# Replacements in a minibinder against arsenate reductase

The target is arsenate reductase from Candidatus Methylacidithermus pantelleriae.

Target sequence: MEGKDDGSQKAGLILCTHNSARSQMAEGWLRHLAADKCEVHSAGTVATGVNPLAIRVMAEVGIDISGQHSKTLDRYLSESWDCVITVCDQANETCPHFPGVGKRLHWSIPDPTRTQTTKEKEMEVYRKVRDDIRAHVEELLIKEE

Starting binder sequence: QYHEAEDYYELIVFLYKNGKLEKYFGKMMKRFEEELEDAKELGDEEEYEIYYEIKEMFKKLAKEVYEKYKKEQ

Folding the sequences together gives this model.
């Protein structure tokens, strides 16, 4: 059970302001692409529920995030993390210091919840955010091996 | 943004048309039940009512979409 791989599963925390869309998609991508290699959580400074349009665009690519939870970061403040990732500029500016953080990253991802003139344009924004996050996750996993 | 019926409707229609509604419905109902149980443990009556309303709205919308698109075939 124990061996050289005691830390075989790395701990990652993804932060956004509301923990509803961007951070939920990032959690979904990390869990999908690195299932047994990391324990991933997401949180926000407030918790407003998992965004149904985020669920929809992830479902379009075969990833089911409908069972994920929106939650505040308070429960994670005293824990050690191998990686802490902020996915919006506001969260990056207000991110508390975590003890023993191995790596701190910031991905500046546009807010998909901005008002759009049509549903079609709104969905394209969510898809772009989904795919931008995927690219960041893939790059991270290549570097971490 | 605890609940936005229009966004849930869009999700449900997508899931139905792609043959995924039954699977997602089960998982989302489980999550809503967990959120209700957590609110109950904390004694947060207002949050409990919010999650209860979301759960019931989601169930109603799923039934409406299923019946609407079944009839239109």
């Amino acid at each position: 059970m124990e061996g050289k791989d005691d830390g075989s599963q790395k701990a990652g925390l993804i932060l956004c302001t509301h923990n509803s869309a961007r951070s939920q998609m990032a959690e979904g991508w990390l869990r999908h692409l690195a299932a047994d290699k990391c324990e991933v959580h997401s949180a926000g400074t407030v918790a407003t529920g998992v965004n149904p349009l985020a669920i929809r665009v992830m479902a379009e690519v075969g990833i089911d995030i409908s069972g994920q939870h929106s939650k505040t970061l308070d429960r994670y403040l005293s824990e050690s993390w191998d990686c802490v990732i902020t996915v919006c500029d506001q969260a990056n500016e207000t991110c508390p210091h975590f003890p023993g953080v191995g790596k701190r990253l910031h991905w500046s991802i546009p807010d998909p919840t901005r008002t759009q003139t049509t549903k079609e344009k709104e969905m394209e924004v969510y898809r772009k955010v989904r795919d931008d996050i995927r690219a960041h996750v893939e790059e991270l996993l290549i570097k971490e091996e | 943004q605890y609940h936005e019926a229009e966004d849930y409707y869009e999700l449900i229609v997508f899931l139905y048309k792609n043959g995924k509604l039954e699977k997602y419905f089960g998982k989302m109902m489980k999550r809503f039940e967990e959120e209700l149980e957590d609110a109950k443990e904390l004694g947060d009556e207002e949050e409990y009512e919010i999650y209860y309303e979301i759960k019931e709205m989601f169930k109603k919308l799923a039934k409406e979409v299923y019946e609407k698109y079944k009839k239109e075939q």

The structures and outcomes here are all model predictions, untested by experiment.

Mutant 1. The starting binder is our first reference, and it receives Q1H and F14K. Q1 only grazes target T48, while F14, on helix 1, lies against target R56, A59 and E60. The predicted change in binding is a large decrease. No reliable pose emerges, so there are no new contacts to read. I suspect the exchange of a ring for a positive charge beside target R56, though Q1H may contribute.

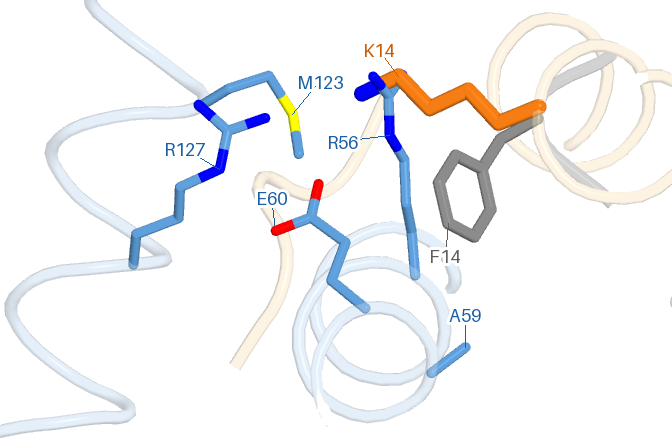
F14K laid onto the reference pose near target R56, A59 and E60, with the old side chain gray, the new one orange and target residues blue. These views use one predicted model apiece and draw its polar contacts as dashes; the text goes by what most predictions agree on, which may be fewer bonds.

Mutant 2. L42R on helix 2 and Y69M on helix 3 replace residues with no lasting target contact. The mutant behaves as an improved binder in the model and becomes the reference, so both replacements carry forward. Neither new side chain engages the target, and the contacts don't explain the gain.

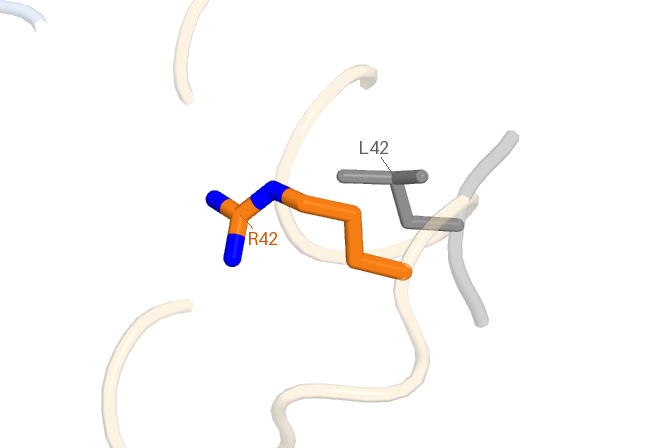
L42R, with no target residue close enough to draw.

Mutant 3. H3F is paired with K27N. H3, in the binder's N-terminal loop, hydrogen-bonds to the backbone of target T48 and G49 and touches N51 and P52; K27, on helix 2, forms a salt bridge with target D64. I'd call the pair neutral for predicted binding, and the reference stays. F3 lies along target G49 through P52, N27 hydrogen-bonds to target D64 and S66, and binder K23 picks up a salt bridge to D64. The new interactions plausibly offset the lost ones.

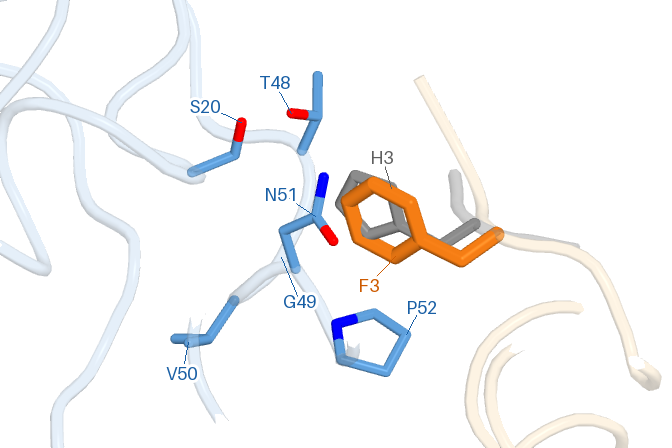
H3F beside target T48, G49, V50, N51 and P52.

Mutant 4. F14Y adds a hydroxyl to the ring resting on target R56, A59 and E60, and K27N removes the lysine paired with target D64. Put simply, the binder is predicted to stick much as before, and neither replacement is kept. Y14 retains the same neighbors and N27 hydrogen-bonds to D64. Preserving the ring is apparently enough at position 14.

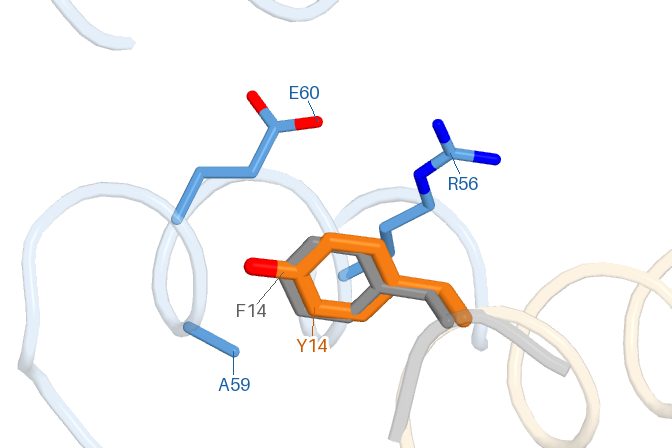
F14Y with target R56, A59 and E60.

Mutant 5. F14I replaces that same ring, and R31L replaces a helix 2 arginine that touches target V50, G67 and H69 and hydrogen-bonds to the backbone of S66 and Q68. Predicted binding deteriorates sharply versus the reference. I14 reaches only target R56, L31 lies against target G67 through H69 without those hydrogen bonds, and binder K20 loses its bond to the backbone of target A59. Isoleucine probably covers too little surface, but I can't separate that from the change at 31.

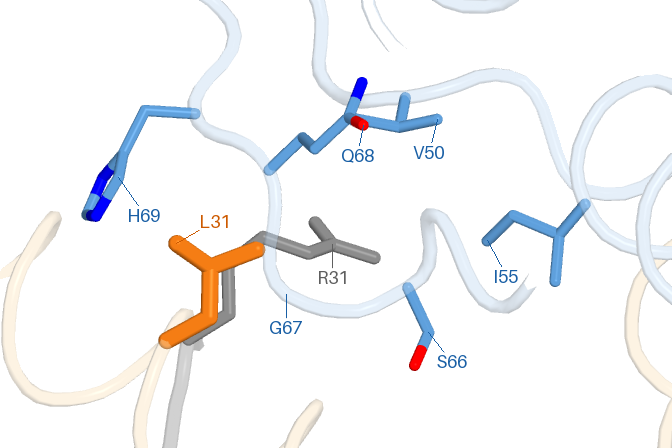
R31L near target V50, S66, G67, Q68 and H69.

Mutant 6. E10L, K27R and M28W come together. E10, on helix 1, forms a salt bridge with target R56 and touches K119; on helix 2, K27 pairs with target D64 and M28 sits against target I55 and S66. Taken as a whole, this mutant is expected to bind far less tightly than the reference. R27 keeps the D64 bridge, but L10 touches only K119 and W28 only I55. The missing R56 bridge and the bulk of tryptophan are both plausible costs, which new contacts from binder E35 and Y51 evidently don't repay.

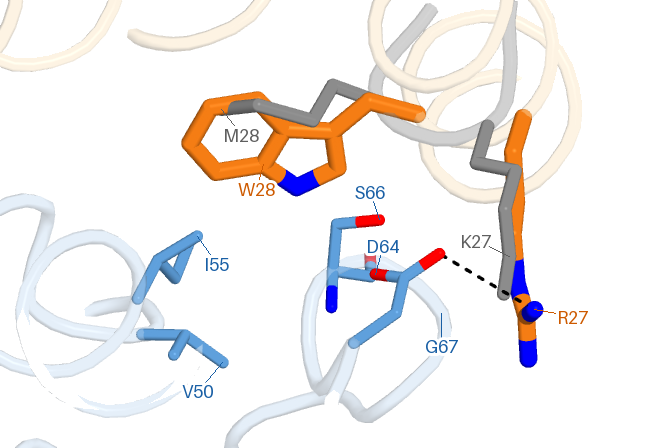
K27R and M28W with target I55, D64, S66 and G67.

Mutant 7. D7Y and E10Q remove two acids from helix 1. D7 rests on target P52 and L53 and pairs with K119, although it also lies near the like-charged target E122; E10 pairs with target R56. Computed binding shows a large decrease. The model cannot place the binder with confidence. Both acids face basic target residues, so lost charge pairing is a reasonable guess, as is a poor fit for the tyrosine.

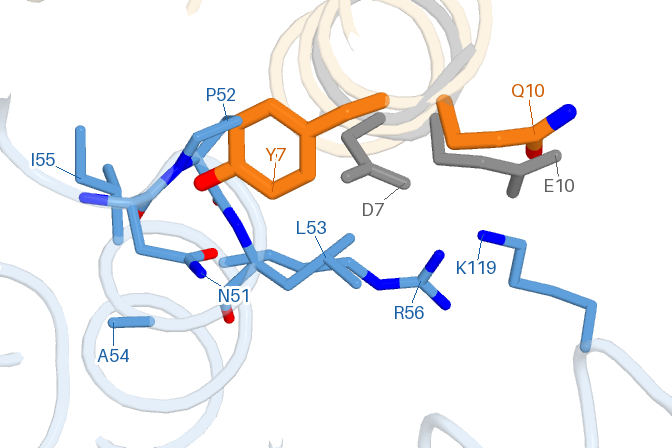
D7Y and E10Q laid onto the reference pose near target P52, L53, R56 and K119.

Mutant 8. Y24L accompanies K27N on helix 2. Y24 spans target I55, A59, D64 and S66, next to the bridge from K27 to D64. The model treats this as a badly compromised binder. L24 keeps D64 and S66 but misses the hydrophobic I55 and A59, while N27 hydrogen-bonds to D64 and S66. Since K27N is tolerated in mutants 3 and 4, the leucine is the likelier cause.

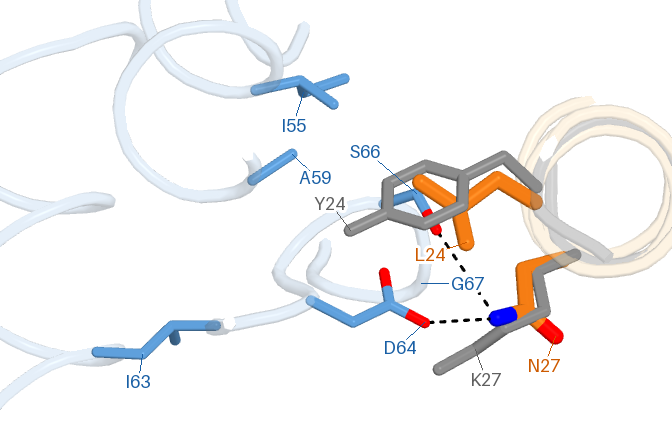
Y24L and K27N with target I55, A59, D64 and S66.

Mutant 9. H3F and K27N return, now with E53Y. H3 lies along the target's T48 to P52 stretch, K27 pairs with target D64, and E53, on helix 3, has no persistent partner on the target. I'd call the set neutral for modelled binding, and it is not retained. F3 and N27 repeat their contacts from mutant 3 and Y53 stays out of the interface, so E53Y seems to add nothing.

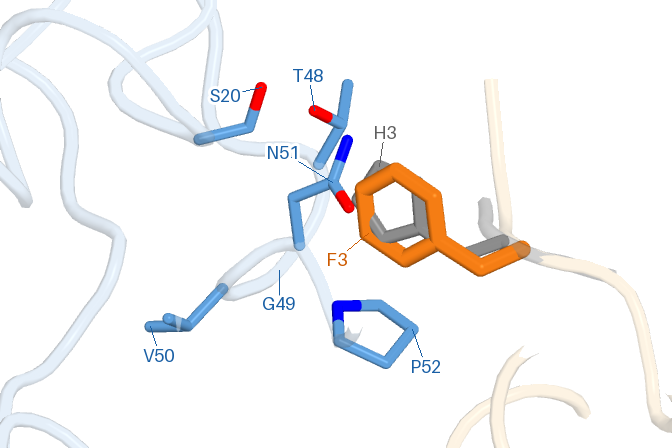
H3F and the target stretch from T48 to P52.

Mutant 10. Y2I and Y24L replace two binder tyrosines: Y2, in the N-terminal loop, leans on target T48, and Y24 covers target I55, A59, D64 and S66. Put simply, the binder is predicted to hold on much less tightly. I2 makes no lasting contact, and L24 again misses I55 and A59. As in mutant 8, binder K20 also loses its bond to A59. The repetition suggests that leucine is too small here, though both mutants also lose position 2's contact with T48.

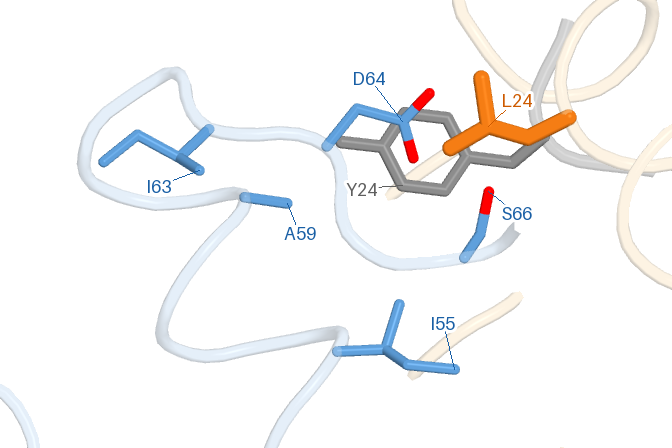
Y24L near target I55, A59, I63, D64 and S66.

Mutant 11. Y2H changes the tyrosine on target T48, and Y8F removes the hydroxyl from a helix 1 ring that touches target P52. Computed binding deteriorates versus the reference. F8 still touches P52, whereas H2 leaves the target and binder H3 loses its bond to the T48 backbone. That points toward position 2, without clearing Y8F.

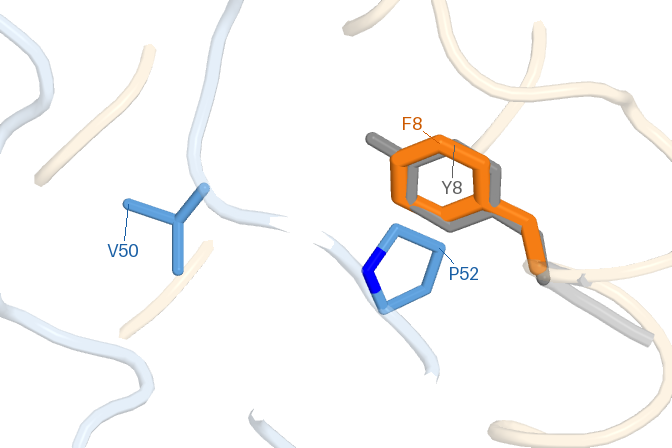
Y8F with target V50 and P52.

Mutant 12. K20Q and Y24W both fall on helix 2, where K20 hydrogen-bonds to the backbone of target A59 and Y24 covers target I55, A59, D64 and S66. This mutant is expected to bind far more weakly than the reference. It yields no trustworthy pose. Tryptophan may be too large for the tyrosine's seat, but the effect of K20Q is not separated out.

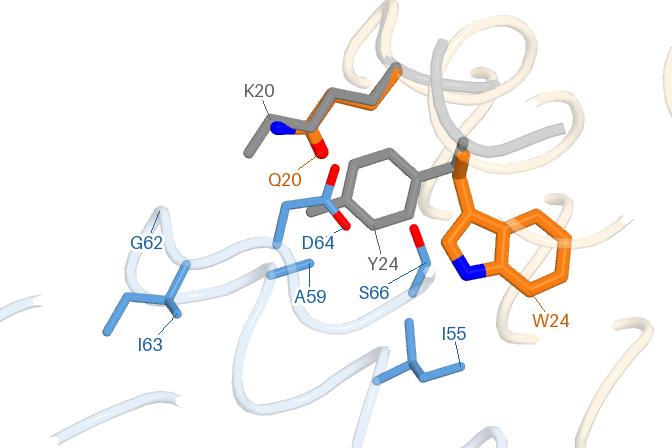
Y24W and K20Q laid onto the reference pose near target I55, A59, D64 and S66.

Mutant 13. The replacements are L11P, Y24D and E34Q. L11, on helix 1, nestles against target P52, I55 and R56, Y24 shares I55, and E34, on helix 2, hydrogen-bonds to target H69. The predicted change is a large drop in binding. Without a dependable pose, I can only reason from chemistry: proline tends to break a helix, and aspartate would put a charge against a hydrophobic patch and close to target D64.

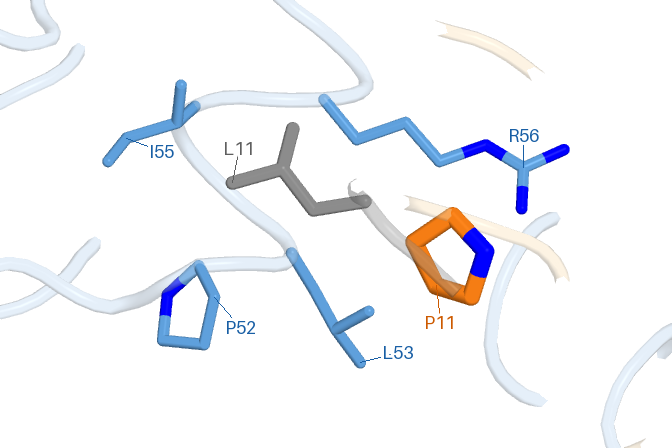
L11P laid onto the reference pose near target P52, L53, I55 and R56.

Mutant 14. H3F is combined with E37K and Y51A. H3 bonds to the backbone of target T48 and G49, E37 on helix 2 has no regular target contact, and Y51 on helix 3 just brushes target A47 and G49. In the model, the mutant behaves as a binder about equivalent to the reference, which stays. F3 again lies along target G49 through P52, while K37 and A51 stay clear. Little seems to be given up at the interface.

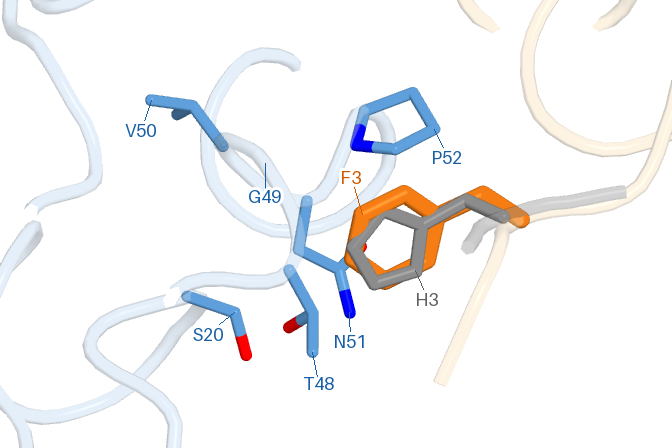
H3F alongside target G49, V50, N51 and P52.

Mutant 15. Y2T, K20R and R31E alter the binder's contacts with target T48, the A59 backbone, and V50 plus the S66 to H69 loop, respectively. I'd call this a heavy loser for predicted binding. The pose shifts: T2 disengages, R20 only skims target D64, and E31 hydrogen-bonds to target H69 alone. Glutamate cannot donate to backbone carbonyls as arginine can, which may contribute, but all three sites lose contacts.

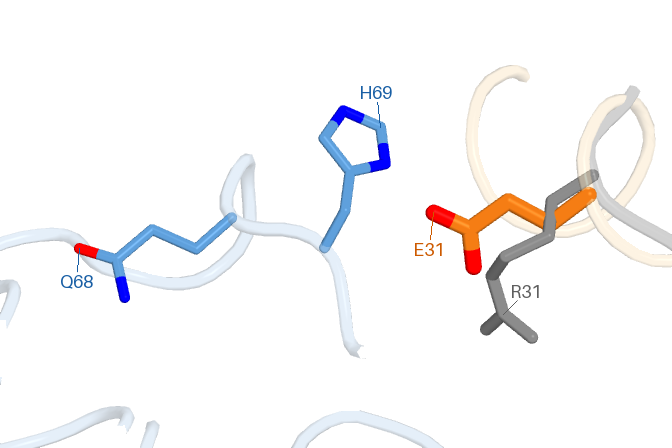
R31E near target Q68 and H69, with the old binder laid onto the new pose.

Mutant 16. E6N, E10D and L11F all lie on helix 1. E6 touches target K119, E10 pairs with target R56, and L11 sits against target P52, I55 and R56. Put simply, the modelled grip is much weaker. N6 loses contact, and the shorter D10 pairs with K119 instead of R56. F11 keeps leucine's neighbors, but binder D7 comes off P52. The ring may crowd the interface, and the lost R56 bridge echoes mutant 6.

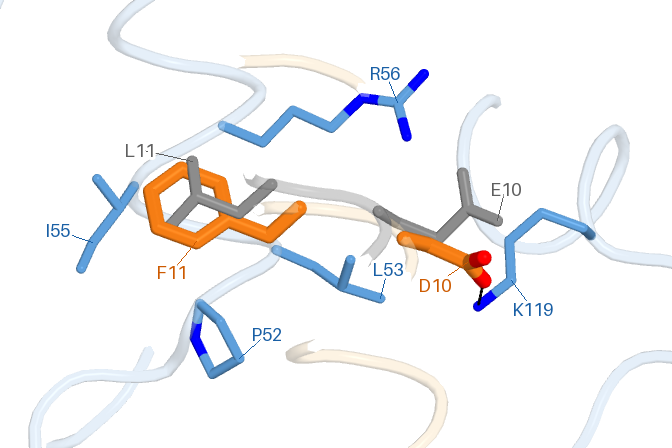
L11F and E10D with target P52, I55, R56 and K119.

Mutant 17. K27N, R31A and E34R run along one face of helix 2. K27 pairs with target D64, R31 touches target V50, G67 and H69 and bonds to the S66 and Q68 backbone, and E34 hydrogen-bonds to H69. Predicted binding improves over the reference, and all three replacements carry forward into the new one. N27 hydrogen-bonds to D64 and S66 and touches G67, while A31 and R34 rest on H69, although R34 approaches the like-charged target R75. Binder K23 now pairs with D64, and binder E35 reaches H69 and the backbone of target S70. Smaller side chains at 27 and 31 may let the helix settle against this loop, but no single replacement can take the credit.

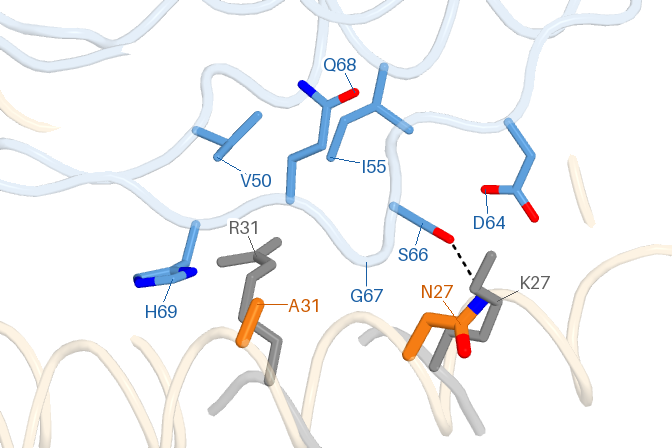
R31A and K27N with target D64, S66, G67, Q68 and H69.

Mutant 18. The binder receives H3F, F14Y and K71A. In this reference, H3 hydrogen-bonds to target T48, G49 and N51 and touches P52, F14 lies on target R56 and E60, and binder K71, on helix 3, has no lasting target contact. By prediction, this mutant may well bind about as tightly as the reference, which is retained. Y14 keeps the ring's contacts and A71 makes none. F3 now has no steady hold on the target, and the contacts don't explain why that costs so little.

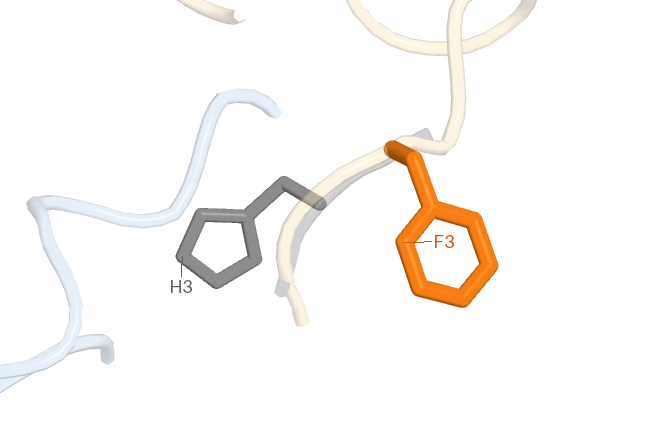
H3F with the old binder laid onto the new pose and no target residue close enough to draw.

The best design overall is mutant 17, which carries K27N, R31A, E34R, L42R and Y69M. It is predicted to bind better than the starting design, with a confidently modelled interface.

Final binder sequence: QYHEAEDYYELIVFLYKNGKLEKYFGNMMKAFERELEDAKERGDEEEYEIYYEIKEMFKKLAKEVYEKMKKEQ

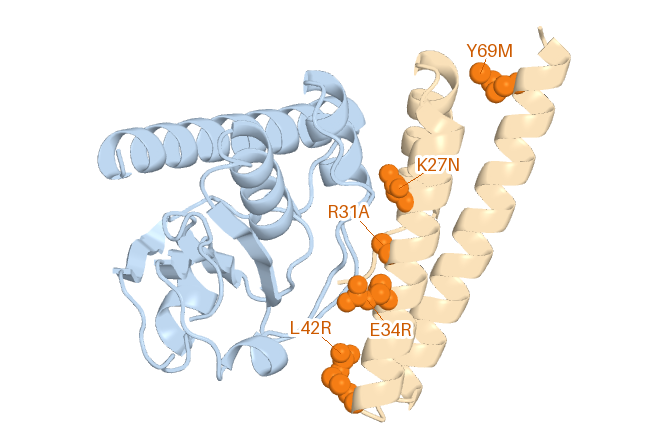
The whole final complex, with the target pale blue, the binder pale orange and side chains that differ from the start as orange spheres.

Against this target, the predictions favor a closely fitted hydrophobic center, with binder L11, Y24 and M28 around target I55, and Y8 and L11 on target P52. They also favor an aromatic ring at binder position 14, phenylalanine or tyrosine, across target R56 and E60. At the edge, they favor keeping binder Y2 on target T48 and the acids D7 and E10 near target K119 and R56, although E10 is not among the final design's contacts. Along the target's D64 to S70 loop, the preferred combination is a short hydrogen-bonding asparagine at 27, a small alanine at 31 and arginine at 34. Salt bridges from binder K23 to target D64 and from binder D38 to target R75 flank that set.

The mutants predicted to bind worse suggest what to avoid: resizing or charging Y24, removing the ring at 14, putting proline at 11, adding bulk at 11 or 28, placing an acid at 31, and replacing Y2, D7 or E10. Binder position 3 is more forgiving and accepts histidine or phenylalanine. Because every mutant carries several replacements, these preferences are inferences, firmest where the same pattern recurs, as it does at Y24.